The starting design was a 72-residue minibinder modelled against 5-hydroxyisourate hydrolase, with its third strand paired along a strand of the target. All structures and binding outcomes described here were computed, and none came from an assay.

Target sequence: MDEQTAERSHITTHILDTGTGRPASGVKATLEANSASGWQEIGSQITDADGRIKHLGPTQVEIGRYRISFETGDYFGKQGTETFFPAVSIEFYVSDVAEHYHVPLLISPFAYSTYRGS

Starting design: DKFYEVLRFFMEKYLDPEMREFAEKILSAENVEIEFREDDNYYYIELRSEDDPYGESYVFVAAVPKEEYDNQ

The binder's Ser57, Val59, Val61 and Ala63 made backbone hydrogen bonds with the target's Arg116, Thr114, Tyr112 and Phe110, respectively. From the binder's first helix, Phe10 and Tyr14 lay against target Phe110, and from its second, Met19 and Phe22 covered target Leu106 and Ser113. Between these helices, binder Asp16 hydrogen-bonded to target Thr18, while Tyr42 and Tyr44 on the binder's second strand rested on target Phe84.

The first variant, G55L with V61D, performed worse in prediction than the starting design, which remained the parent. Both mutations lay on the binder's third strand. Leu55 reached target Phe92, and Asp61 kept the backbone pairing while adding a hydrogen bond to target Tyr112. Placing a carboxylate against the target's Phe85 and Tyr112 rings probably cost more than that bond returned, although neither mutation was tried alone.

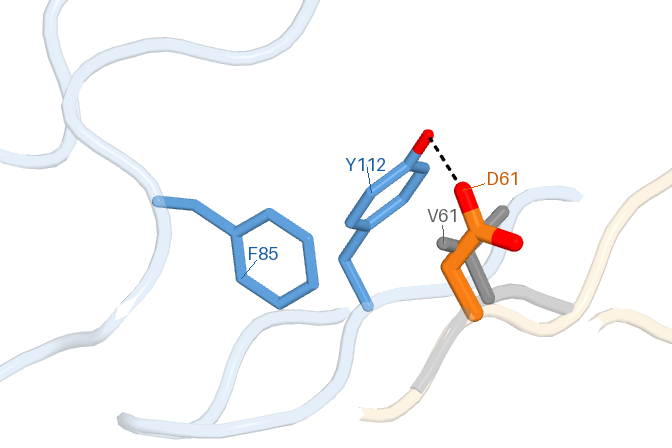
V61D beside target Phe85 and Tyr112, with the old side chain in gray, the new one in orange and target residues in blue. Each close-up shows one of several predicted models, with close polar atoms joined by dashes; some don't hold up in repeat predictions, and the text doesn't count them.

With P65K included, the binder was expected to outbind the parent. Proline at the end of the third strand had lain against target Phe110. Lysine kept that contact and added a salt bridge to target Glu82. The gain plausibly came from a side chain that could offer both a hydrocarbon stem to the ring and a positive tip to the acid. This variant became the parent.

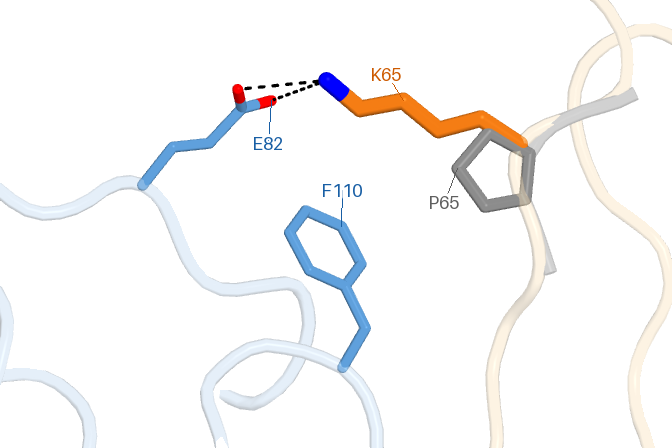
P65K with target Glu82 and Phe110.

For E56D with F60I, the prediction was a large impairment, and the pair was dropped. On the parent's third strand, Glu56 had only grazed target Arg116, while Phe60 sat on target Ala111. The variant could not be placed reliably on the target, so there were no new contacts to interpret. Loss of the aromatic ring was one possible cause.

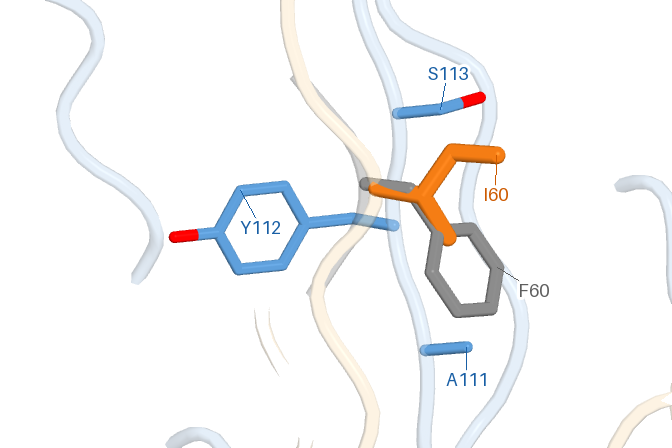
F60I with target Ala111, Tyr112 and Ser113.

Versus the parent, E18I with V59L was predicted to bind better, and both were carried forward. In the binder's second helix, Ile18 met target Thr18 as glutamate had. On the pairing strand, Leu59 kept valine's backbone hydrogen bonds to target Ser113 and Thr114 and its packing against the latter. Since the partners were unchanged, a better nonpolar fit at either site was only a guess.

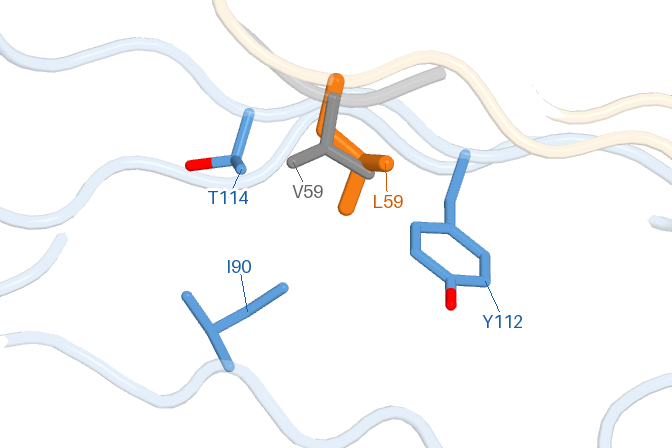
V59L with target Ile90, Tyr112 and Thr114.

Against the target, the I26A and Y44F variant performed better than the parent in the model and replaced it. Shortening Ile26 in the binder's second helix removed a marginal contact with target Ser113, while binder Phe44 stayed on target Phe84. That aromatic contact apparently did not need the tyrosine hydroxyl, but the contacts did not reveal the source of the gain.

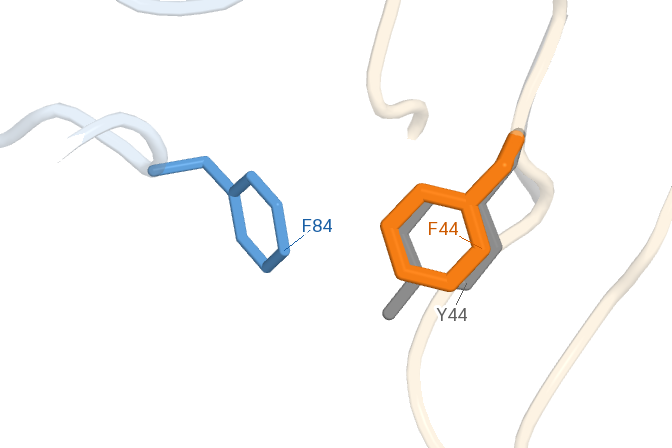
Y44F with target Phe84.

Carrying A23V, the binder was expected to underperform the parent, so alanine stayed. Neither residue at this second-helix position made lasting contact with the target. Valine is bulkier and less suited to a helix, so it may have disturbed the binder's own structure next to its interface residue Phe22.

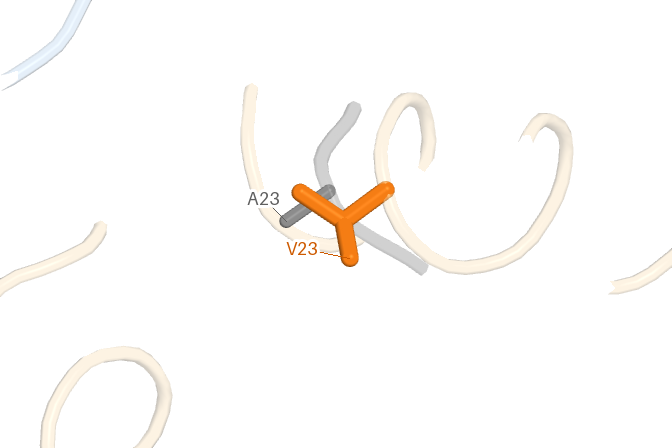
A23V, with no target residue near enough to be drawn.

M11L with Y69F was a probable impairment to computed binding and was set aside. The positions lay in the binder's first and third helices, and neither engaged the target steadily before or after mutation. The interface contacts left this loss unexplained.

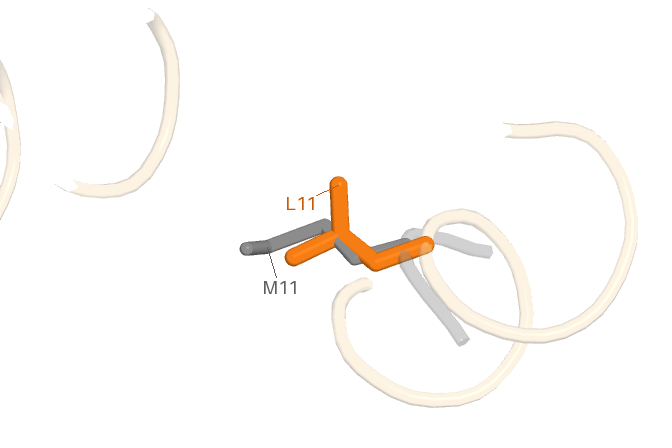
M11L, with no target residue near enough to be drawn.

Compared with the parent, P53K with G55N was predicted to bind about equally well, and the parent was retained. Binder loop position 53 stayed clear of the target. Binder Gly55 had by now formed backbone hydrogen bonding with target Ser118, whereas Asn55 merely brushed the target's Arg116, Gly117 and Ser118. This end of the strand pairing therefore seemed to contribute little.

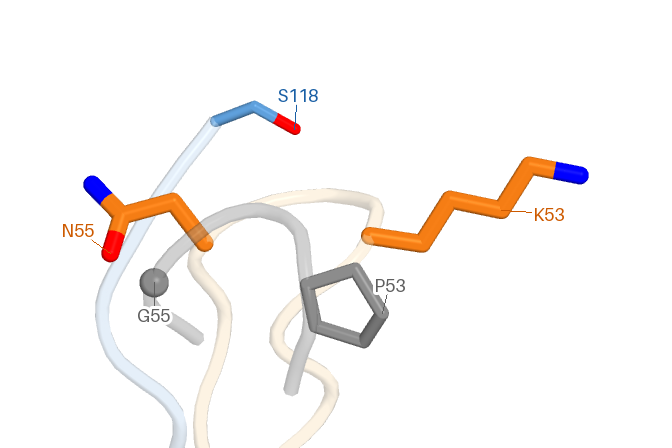
G55N and P53K with target Ser118.

The variant combining L15G, F36L, P53K and Y54K performed better than the parent in prediction, and all four mutations were kept. In the binder's loops, Gly15 gave up leucine's faint contact with target Ser108 and Ala111, and Lys54 skimmed target Ser118 as tyrosine had. Its Lys53 and first-strand Leu36 made no lasting target contact.

The clearer changes were in the binder's second helix. Ile18 gained target Leu16, and Phe22 gained target Ser113 and Thr114, while Met19 withdrew from target Thr18 and Leu106. Nearby, binder Asp16 left target Gly19. The helix may have settled into a better position, though no single mutation could be credited.

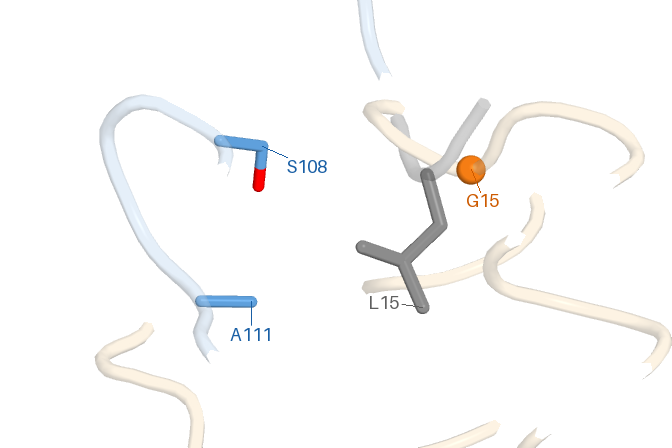
L15G with target Ser108 and Ala111.

With E56W and L59Y in place, the binder was expected to fall short of the parent, and neither was kept. Binder Trp56 lay against target Gly117 and Ser118, where glutamate had made little contact, and Tyr59 preserved the pairing with target Thr114. However, binder Ile18 lost target Thr18, and binder Phe22 lost target Ser113 and Thr114. Added bulk on the strand may have displaced the helix.

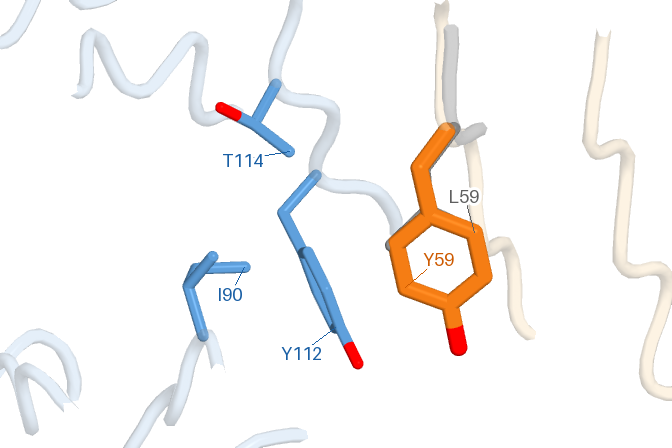
L59Y with target Ile90, Tyr112 and Thr114.

The prediction for F22H with A63T was a probable impairment, leaving the parent unchanged. Binder His22 still met target Leu106 and Tyr115 but no longer covered Ser113 and Thr114. Binder Thr63 kept its backbone bond and added target Phe85, while nearby Lys65 came off target Phe110. Either a smaller, more polar ring on the helix or a branched side chain crowding the strand could have been responsible.

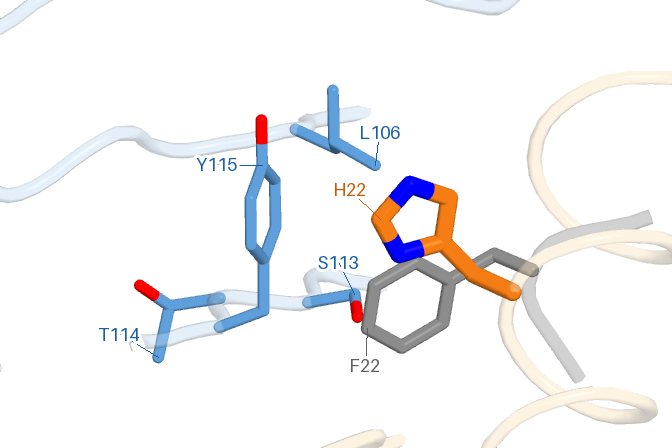
F22H with target Leu106, Ser113, Thr114 and Tyr115.

Versus the parent, F10L with F60Y was predicted to bind far worse and was discarded. Binder Phe10 had reached from the first helix to target Phe110 and Ala111, and leucine held neither. At binder position 60, tyrosine met target Ser113 in place of Ala111. Both rings had thus left the same nonpolar patch, a likely reason for the loss even though binder Met19 moved onto target Ala111.

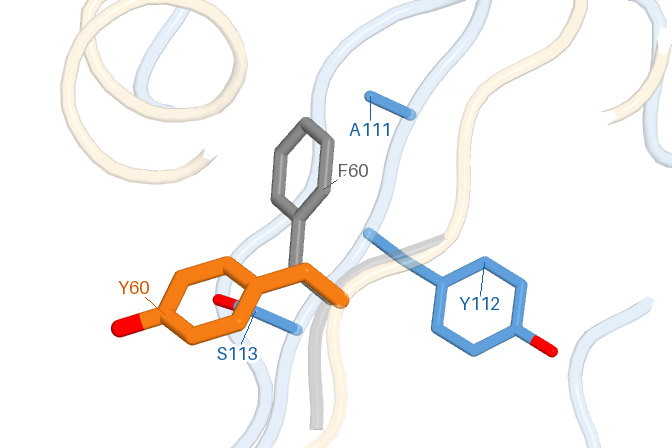
F60Y with target Ala111, Tyr112 and Ser113.

Against the target, the G15L, I18E, F44Y and K65P variant performed worse than the parent in the model and was not adopted. Each mutation restored a starting residue. Binder Pro65 forfeited the salt bridge to target Glu82, and Glu18 lost target Leu16, while Tyr44 stayed on target Phe84 and Leu15 regained only faint contacts. The result agreed with the earlier benefit of lysine, although the other reversions may have contributed.

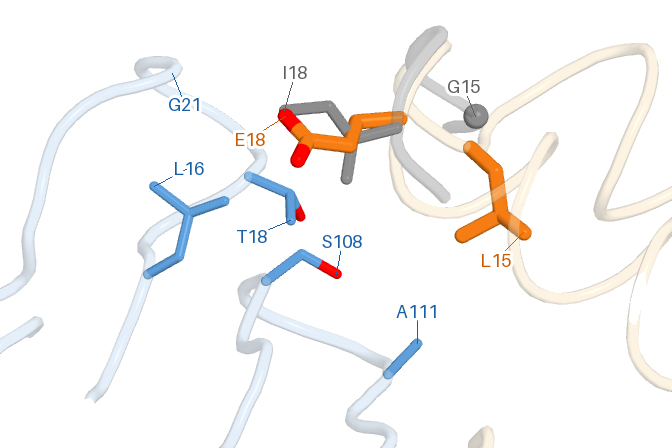
I18E and G15L with target Leu16, Thr18, Gly21, Ser108 and Ala111.

With E56W and A62L included, the binder was expected to underperform the parent by a wide margin, and both were rejected. Binder Trp56 spread over target Tyr115, Arg116 and Gly117, and Leu62 touched target Ala111 as alanine had. These contacts did not explain so large a loss. Leucine may have been too big for its place on the strand, but tryptophan could not be cleared.

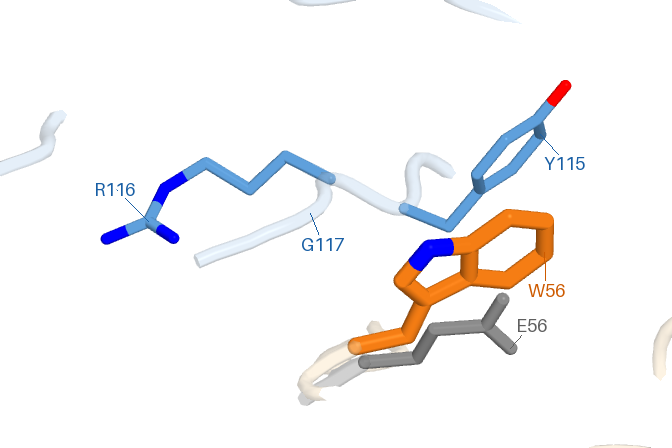
E56W with target Tyr115, Arg116 and Gly117.

F22I with Y58I came out of the prediction as a probable wash, so the parent stood. Binder Ile22 held target Leu106 and Ser113 but lost Thr114 and Tyr115, and binder Ile58 only grazed the Tyr115 ring on which tyrosine had rested. Meanwhile, binder Met19 gained target Thr18, Leu106 and Ile107. That nonpolar repacking may have made up for the missing rings.

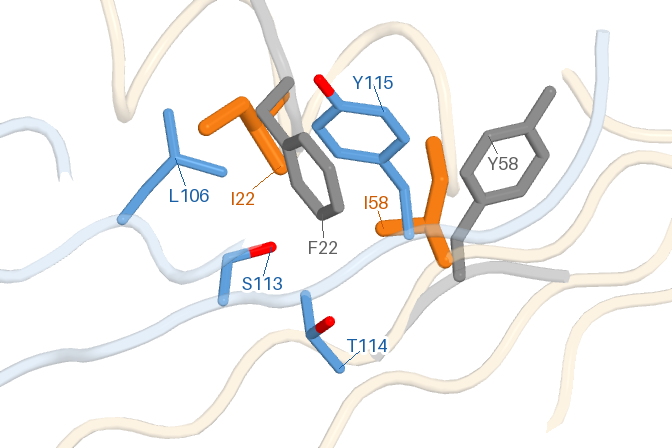
F22I and Y58I with target Leu106, Ser113, Thr114 and Tyr115.

Relative to the parent, M19G was predicted to bind worse, and methionine was retained. Binder Met19 had only light contact with target Thr18, Ser108 and Ala111 in the parent. Glycine made no steady contact, and the distant bond from binder Gly55 to target Ser118 also went. Because glycine favors helices poorly and leaves a gap, the second helix may have lost support.

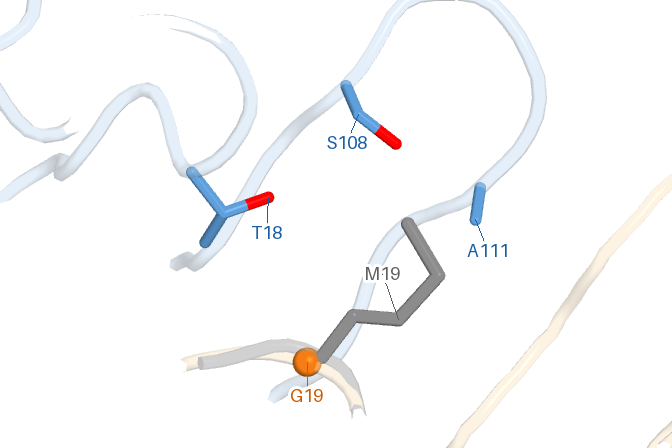
M19G with target Thr18, Ser108 and Ala111.

The G55S variant performed on par with the parent in prediction and was not carried forward. Binder Ser55 lost glycine's backbone bond to target Ser118 and lay loosely along the target's last residues. As with asparagine at this position, the bond appeared dispensable, this time with no accompanying mutation to cloud the reading.

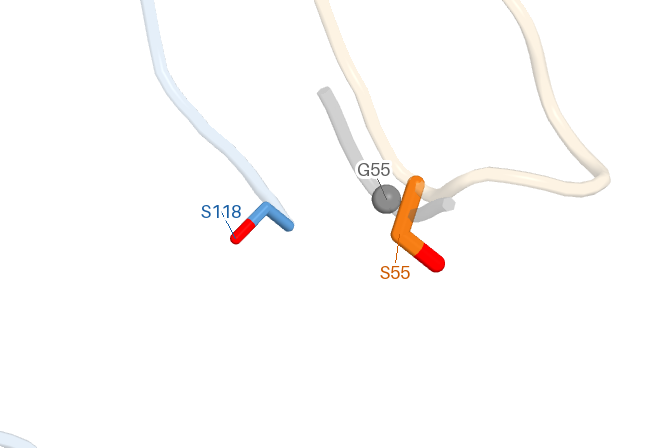
G55S with target Ser118.

Bearing E56Y and K65H, the binder was expected to fall far behind the parent, and the pair was dropped. Binder Tyr56 gained packing against target Gly117 and Ser118, but His65 held neither target Glu82 nor Phe110. Histidine is shorter than lysine and mostly uncharged, which probably explained the missing salt bridge. Removal of the binder's Glu56 may also have mattered.

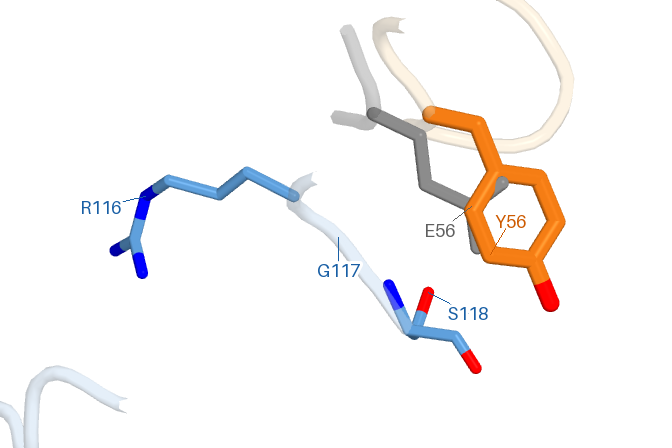
E56Y with target Arg116, Gly117 and Ser118.

The best design overall was the ninth variant, which had accumulated L15G, E18I, I26A, F36L, Y44F, P53K, Y54K, V59L and P65K. It was predicted to bind far better than the starting design, and its interface was modelled with confidence.

Final design: DKFYEVLRFFMEKYGDPIMREFAEKALSAENVEIELREDDNYYFIELRSEDDKKGESYLFVAAVKKEEYDNQ

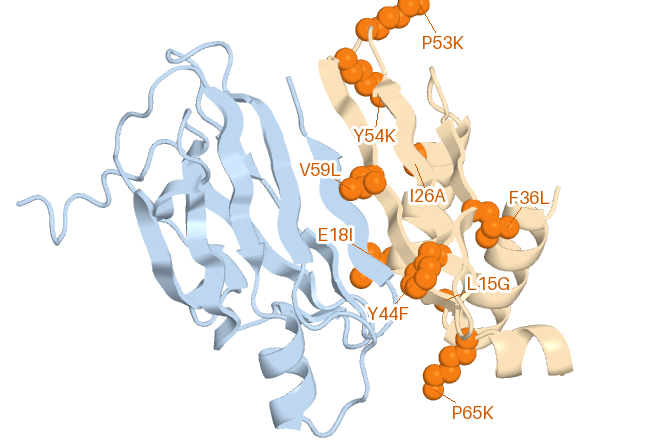
The whole final complex, with the target in pale blue, the binder in pale orange and side chains that differ from the start as orange spheres.

For this target, the predictions favored a binder strand paired with the backbone from target Phe110 to Arg116, through binder positions 57, 59, 61 and 63. The best version had modest nonpolar side chains at Leu59, Val61, Ala62 and Ala63. It ended in Lys65, which reached target Glu82 and was the only gain traced to a single mutation. Extending the pairing to target Ser118 appeared optional.

Around that strand, the favored binder placed Phe10 and Phe60 on the target's Phe110 and Ala111 patch, Tyr42 and Phe44 on target Phe84, and Asp16 in a hydrogen bond with target Thr18. Its second helix presented nonpolar Ile18 to target Leu16 and Phe22 to target Leu106, with isoleucine tolerated at 22 alongside Y58I. The predictions argued against glycine at binder position 19 and valine at 23. Less certainly, because the mutations came in pairs, they argued against a charge at 61, added bulk at 59, 62 or 63, histidine at 22 or 65, and replacing the phenylalanines at 10 and 60. Every variant that replaced binder Glu56 also lost predicted binding, even when a large ring there added contact with the target.